User: The target is a DUF218 domain-containing protein from Actinomycetes.

Target sequence: MEAVVVLGFRNPQPTANAINRWRVRAGMRSLATDGARGTRVIFSGGAIGGGAAEARLMADYAKSQLGFDGTLLLEDRSATTWENITRVIPLIEDVDRIKIVSQPAHALKARAYLRRQRPDLAARVVRAEDYRAGEWMAVKPLLALYGLWTLRGIEADERK

Starting nanobody, numbered sequentially along its chain: QVQLVESGGGLVQAGGSLRLSCAASGFTLRDYSVNWFRRAPGKEREFVAAIRRGDGSTFYTDSVQGRFTISRDHAKNTVSLQMNSLRPEDTAVYYCAAFVVEDGEPHNYWGQGTRVTVSA

Folding the sequences together gives this model.
Amino acid sequence: MEAVVVLGFRNPQPTANAINRWRVRAGMRSLATDGARGTRVIFSGGAIGGGAAEARLMADYAKSQLGFDGTLLLEDRSATTWENITRVIPLIEDVDRIKIVSQPAHALKARAYLRRQRPDLAARVVRAEDYRAGEWMAVKPLLALYGLWTLRGIEADERK
Amino acid sequence: QVQLVESGGGLVQAGGSLRLSCAASGFTLRDYSVNWFRRAPGKEREFVAAIRRGDGSTFYTDSVQGRFTISRDHAKNTVSLQMNSLRPEDTAVYYCAAFVVEDGEPHNYWGQGTRVTVSA
């Protein structure tokens, strides 16, 4: 059993924004070789700014635009990365491998937080699939800025 | 009625030993992963040790590795934490917790805690 945990990004819009769409696509690429079987998919992130929860918006995108028909678990109450990890832990207690999906810098932060809270679960973390090559080129500057701006909450990009 | 109850806490001098016990009633601990957590005064609760359901693999936080041993007794329906070479920084309330996920639903039980005080 694997878990793919997709962490949300601030999303005041009524549908998943470009960053959350990228994270969902990376999550779908990170499914086990036997597809959705043997993989638990978890979207994590609450409602920031009074809109719909990030987890909900990501789930809607996965179902409506990507055709995902497997079982999704939602953690939709967290406002911080620390809380994302805390509230996801009950959903991953029994899995053999854990994939944390976000931008690389944010995924490293989330992994460090998991290690602080539950080092036994952090030992089960494995590498998720990265963005596709073209996505990676566009995301590198954003990941650098995101790492510097996480305290300031700067929104990225208009790349549709 | 479903319960987890910790016992074995107390006051001990530095360098001493204590054995904590976590007993379940109303459910079988064999089917659960069992963790010990602790909360020191003024601090957040932190992970101490785990024993996994199934293969019984164990894990310890770095500060207790080599000093603490978690074990399971299926016949008694208990999990124990043997704490050796205790230090004052091990002073905390120790909590036992049992976890399983069934059909996508987490099932968690927490004990009330047992106090351990290690004097210099």

Advisor: Every structure and effect described here is a computed prediction, with no binding measurements behind it.

User: What do V100->P and E102->V do in the nanobody's CDR3?

Advisor: Neither original residue has a steady contact with the target. The pair is predicted to be very harmful, leaving no reliable pose, so the starting design remains the current lead. Proline may distort the loop, or valine may suit an exposed site poorly, but their effects cannot be separated.

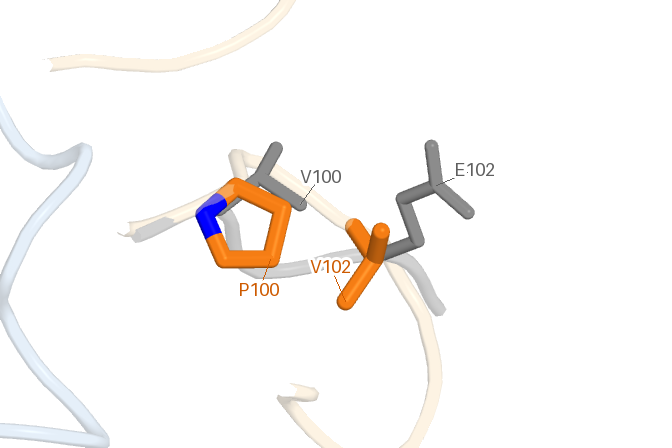
Overlay of V100->P and E102->V, with old side chains gray, new ones orange and target residues, wherever close enough to appear, blue. Only one of the repeated predictions is pictured each time, with dashes for its possible hydrogen bonds; the text counts only contacts that most of the models share.

User: What about R52->N in CDR2?

Advisor: R52 forms a salt bridge with target D96, hydrogen-bonds to the backbone of target V95 and rests against target R124 despite their shared charge. The mutation is predicted to be strongly harmful. No convincing complex emerges, probably because asparagine lacks the reach and charge to engage D96.

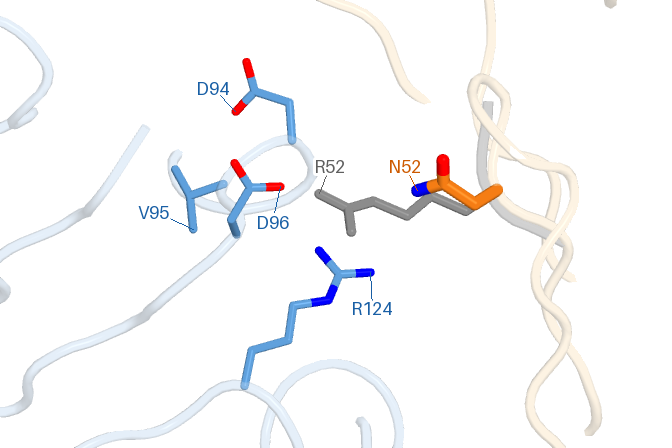
Overlay of R52->N beside target D94, V95, D96 and R124.

User: And F99->D with D103->N, both in CDR3?

Advisor: F99 lies against target E93, while D103 has no lasting contact. This variant is predicted to be helpful and becomes the current lead. D99 forms a salt bridge with target R118 and touches target I89, P90 and E93, while N103 stays unengaged. Binder N35 gains a hydrogen bond to R118 as binder F37 loses touch with it, and binder V101 trades target D94 for P90. The salt bridge plausibly outweighs repulsion from E93, though neither mutation is tested alone.

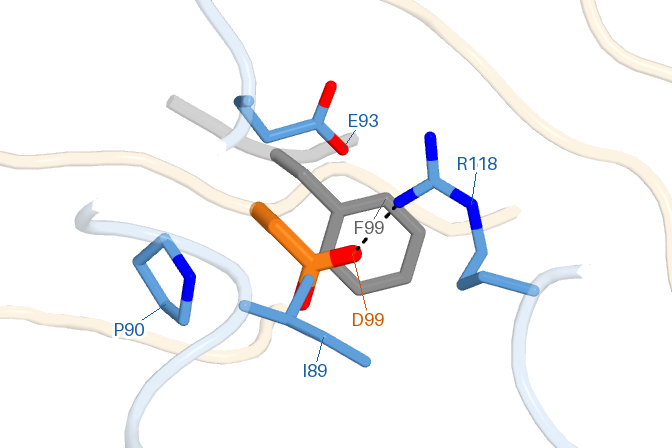
Overlay of F99->D among target I89, P90, E93 and R118.

User: How does V100->I fare?

Advisor: In the current lead, this CDR3 valine only grazes target P90. Isoleucine is predicted to be helpful and is carried forward. It too just brushes P90, but binder E105 gains a salt bridge with target R77. The larger side chain may act indirectly, by adjusting the loop.

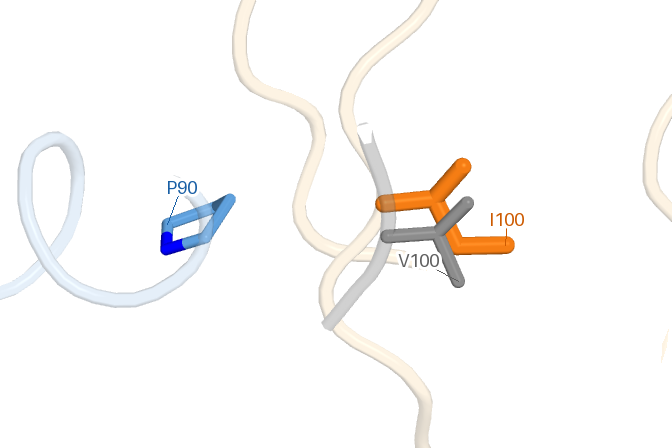
V100->I next to target P90.

User: What happens with I100->N and E105->V?

Advisor: Within CDR3, I100 skims target P90 and E105 pairs with target R77. Together the mutations are predicted to be very harmful, and the nanobody's placement becomes uncertain. Valine cannot keep the salt bridge, and a polar residue at 100 may unsettle the loop. Either could be responsible.

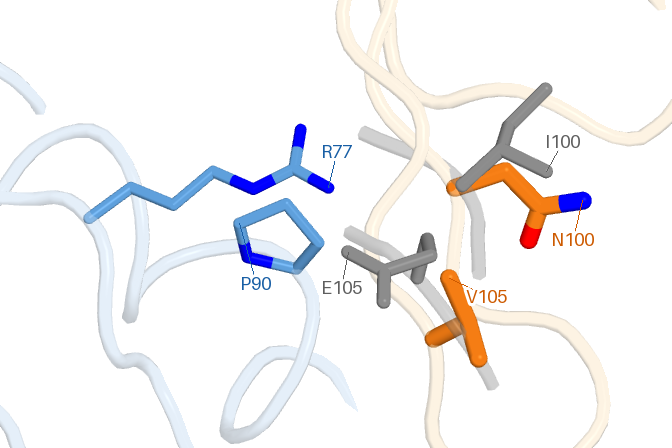
I100->N and E105->V with target R77 and P90.

User: What about Y32->W in CDR1?

Advisor: Y32 makes no consistent contact with the target. Its replacement is predicted to be markedly harmful. W32 makes none either, but binder E105 loses its salt bridge to target R77, and binder N108 its hydrogen bond to the backbone of target T86. Direct contacts do not explain this; perhaps the bigger ring displaces CDR3.

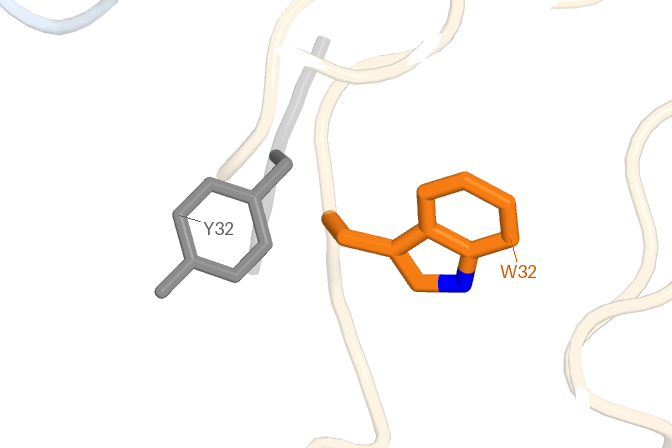
Close-up of Y32->W on the nanobody.

User: And F59->N in CDR2?

Advisor: The F59 ring sits against target P119 and D120. Asparagine here is predicted to be highly harmful, with no dependable pose. Aromatic rings pack well against proline, and a small polar amide probably cannot supply that surface.

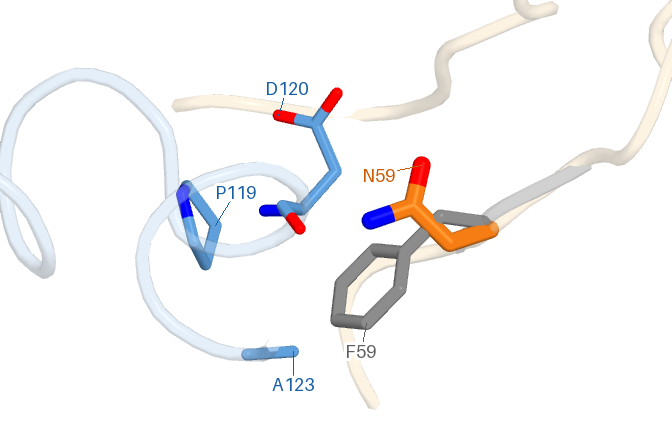
Overlay of F59->N near target P119, D120 and A123.

User: What does P106->Y do?

Advisor: P106, in CDR3, nestles against target P90 and L91. The variant is predicted to be very harmful and cannot be placed with confidence. Tyrosine may be too large for this spot, and it gives up proline's restraint on the backbone.

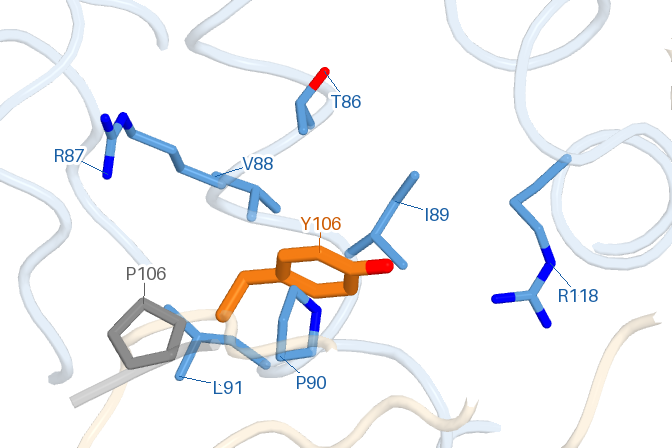
Overlay of P106->Y with target residues T86 through L91 and R118.

User: How about N35->H with N108->Y?

Advisor: N35 in CDR1 touches and hydrogen-bonds to target R118, while N108 in CDR3 bonds to the backbone of target T86. This combination is predicted to be severely harmful, giving no well-defined complex. Rings may fit badly where compact amides make hydrogen bonds, but the blame cannot be assigned to either site.

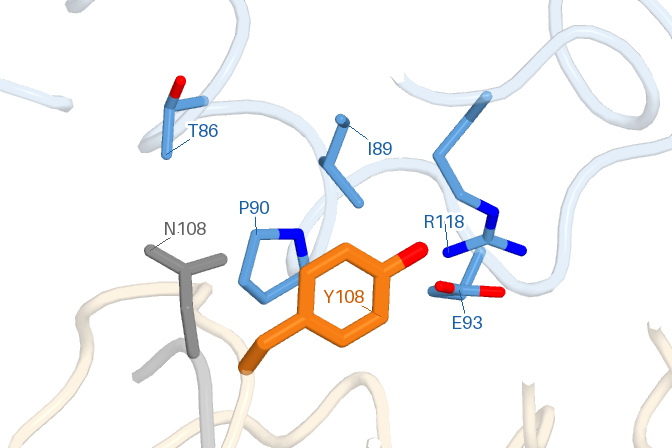
Overlay of N108->Y with target T86, I89, P90, E93 and R118.

User: What comes of R52->Q?

Advisor: R52 still reaches from CDR2 to target V95, D96 and R124. Glutamine is predicted to be strongly harmful, leaving the pose unresolved. It is longer than asparagine and can donate hydrogen bonds, which suggests that neutral polarity cannot substitute for the salt bridge.

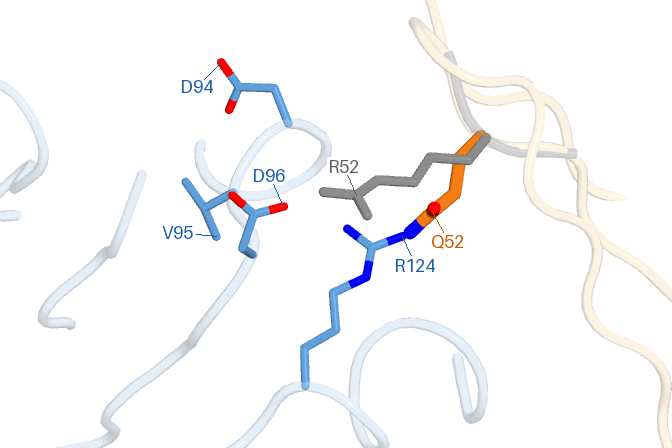
Overlay of R52->Q beside target D94, V95, D96 and R124.

User: And R52->D?

Advisor: The arginine pairs with target D96 while lying near the positive target R124. Reversing its charge is predicted to be very harmful, and no trustworthy pose results. Any attraction to R124 seems insufficient to offset placing a short, acidic side chain near target D94 and D96.

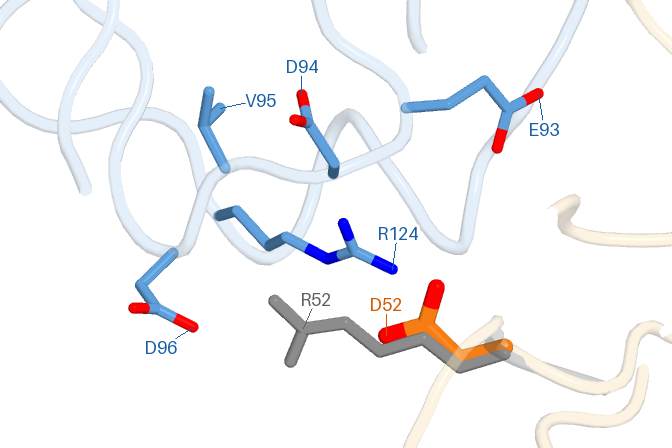
Overlay of R52->D with target residues E93 through D96 and R124.

User: What about R52->G together with E105->D?

Advisor: R52 in CDR2 and E105 in CDR3 form salt bridges with target D96 and R77, respectively. The pair is predicted to be highly harmful, with no settled arrangement on the target. Glycine removes a side chain, while aspartate keeps its charge but shortens the reach. The other variants at 52 suggest that losing arginine could suffice, so the effect of E105->D is unknown.

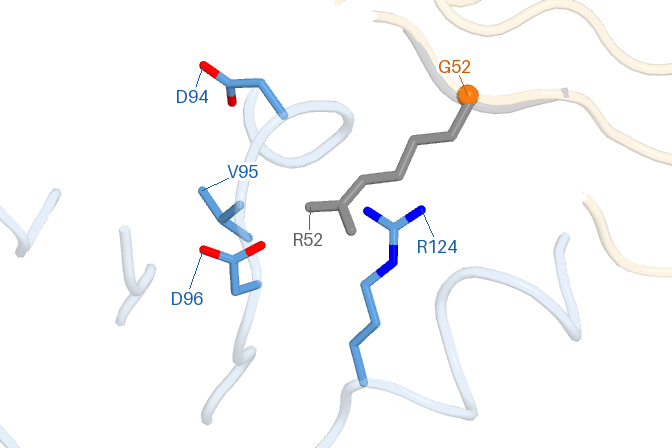
Overlay of R52->G near target D94, V95, D96 and R124.

User: How do E105->Q and H107->M fare in CDR3?

Advisor: E105 pairs with target R77, and H107 lightly brushes target P90. These mutations are predicted to be harmful, so the current lead stands. Q105 has no steady target contact, while M107 keeps the glancing touch on P90. The lost salt bridge is the likelier cause, although methionine may contribute.

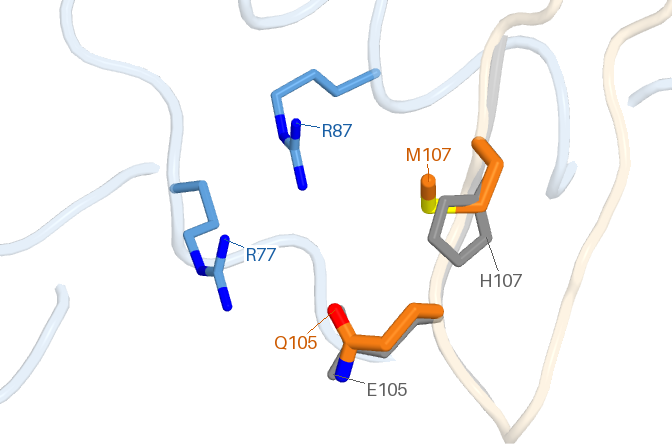
E105->Q and H107->M with target R77 and R87.

User: And F59->L with P106->L?

Advisor: F59 in CDR2 covers target P119 and D120, and P106 in CDR3 meets target P90 and L91. The double mutation is predicted to be very harmful, yielding no reliable complex. Both sites stay nonpolar, so shape or rigidity probably matters at one or both.

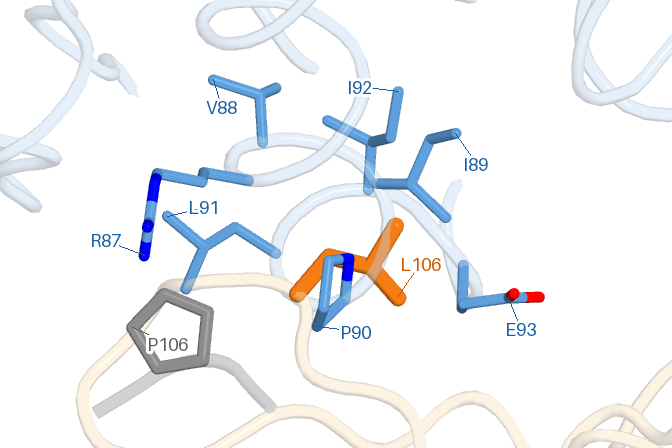
Overlay of P106->L with target residues R87 through E93.

User: What happens with P106->W?

Advisor: This CDR3 proline fits against target P90 and L91. Tryptophan is predicted to be severely harmful, and the nanobody finds no clear position. As with tyrosine and leucine, extra bulk or a looser backbone could explain it.

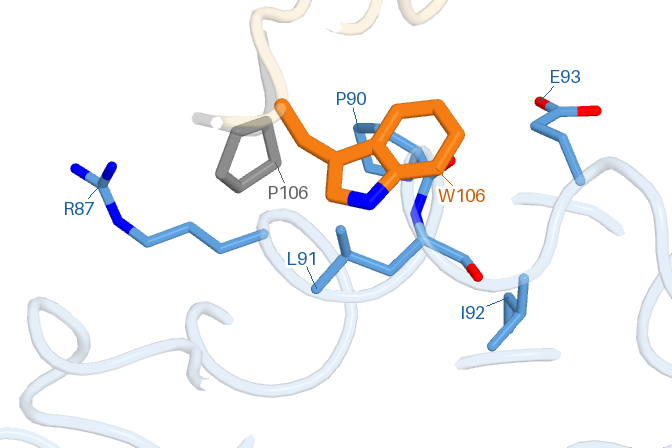
Overlay of P106->W near target R87, P90, L91, I92 and E93.

User: What about D99->S?

Advisor: D99 in CDR3 pairs with target R118 and touches target I89, P90 and the like-charged E93. Serine is predicted to be strongly harmful, with the pose left in doubt. Relieving repulsion from E93 apparently cannot make up for losing the salt bridge, which supports a role for aspartate in the earlier gain.

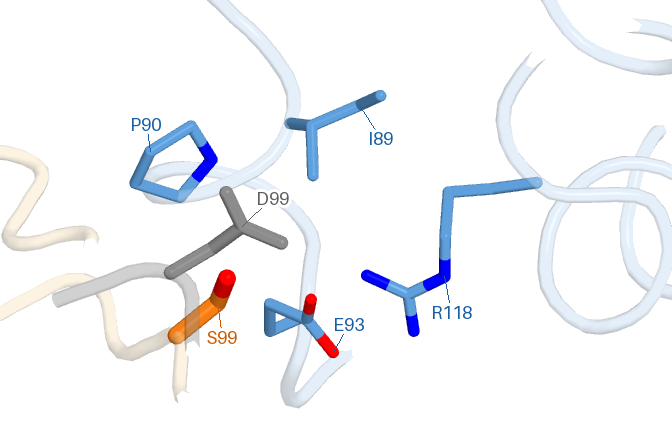
Overlay of D99->S among target I89, P90, E93 and R118.

User: And G54->S in CDR2?

Advisor: G54 has no stable contact with the target. The mutation is predicted to be helpful, making this variant the current lead. S54 hydrogen-bonds to target D94 through both backbone and side chain, and binder R52 adds a salt bridge to D94 and a hydrogen bond to its backbone. Binder N35 switches from target R118 to a hydrogen bond with target E93, which binder D99 no longer packs against. The richer polar network around D94 probably accounts for the gain.

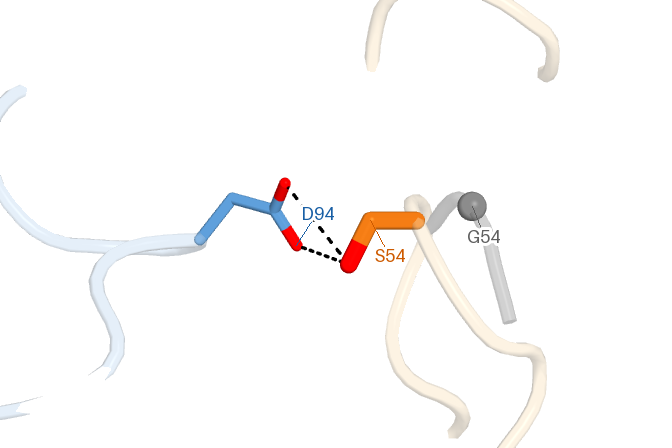
G54->S next to target D94.

User: Which design comes out best overall?

Advisor: The one carrying G54->S, F99->D, V100->I and D103->N, which is predicted to be far better than the start.

Its sequence: QVQLVESGGGLVQAGGSLRLSCAASGFTLRDYSVNWFRRAPGKEREFVAAIRRSDGSTFYTDSVQGRFTISRDHAKNTVSLQMNSLRPEDTAVYYCAADIVENGEPHNYWGQGTRVTVSA

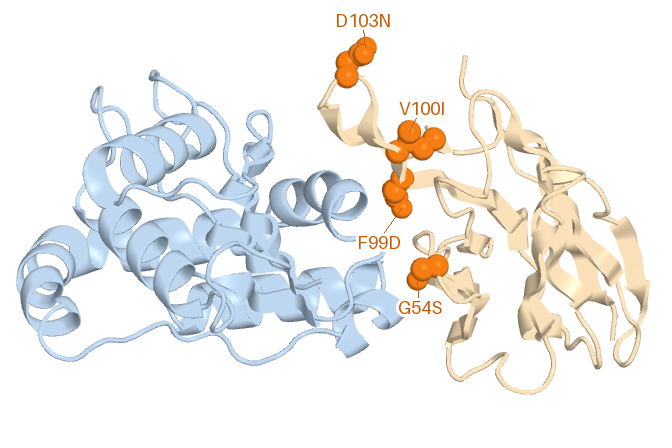
The whole final complex, with the target pale blue, the nanobody pale orange and side chains that differ from the start as orange spheres.

User: What does this target want from a binder?

Advisor: The predictions favor matched charges around closely fitted packing. The target's acidic D94 and D96 suit arginine at binder position 52, with binder R53 and a small hydrogen-bonding serine at 54 also engaging D94. The target's R118 and R77 suit aspartate at binder 99 and glutamate at 105. Framework E44 pairs with target R116, though no variant tests it.

For packing, target P119 and D120 take the binder's aromatic F59 and F47, while target P90 and L91 take its compact P106 and V101, with F47 and V101 likewise untested. Isoleucine is favored at binder 100, and the small amides of binder N35 and N108 supply hydrogen bonds to target E93 and the T86 backbone.

The predictions argue against removing the charges at binder 52, 99 and probably 105, giving up the ring at 59, or putting bulky residues at 106. Positions without direct contacts need care too, as tryptophan at binder 32 shows.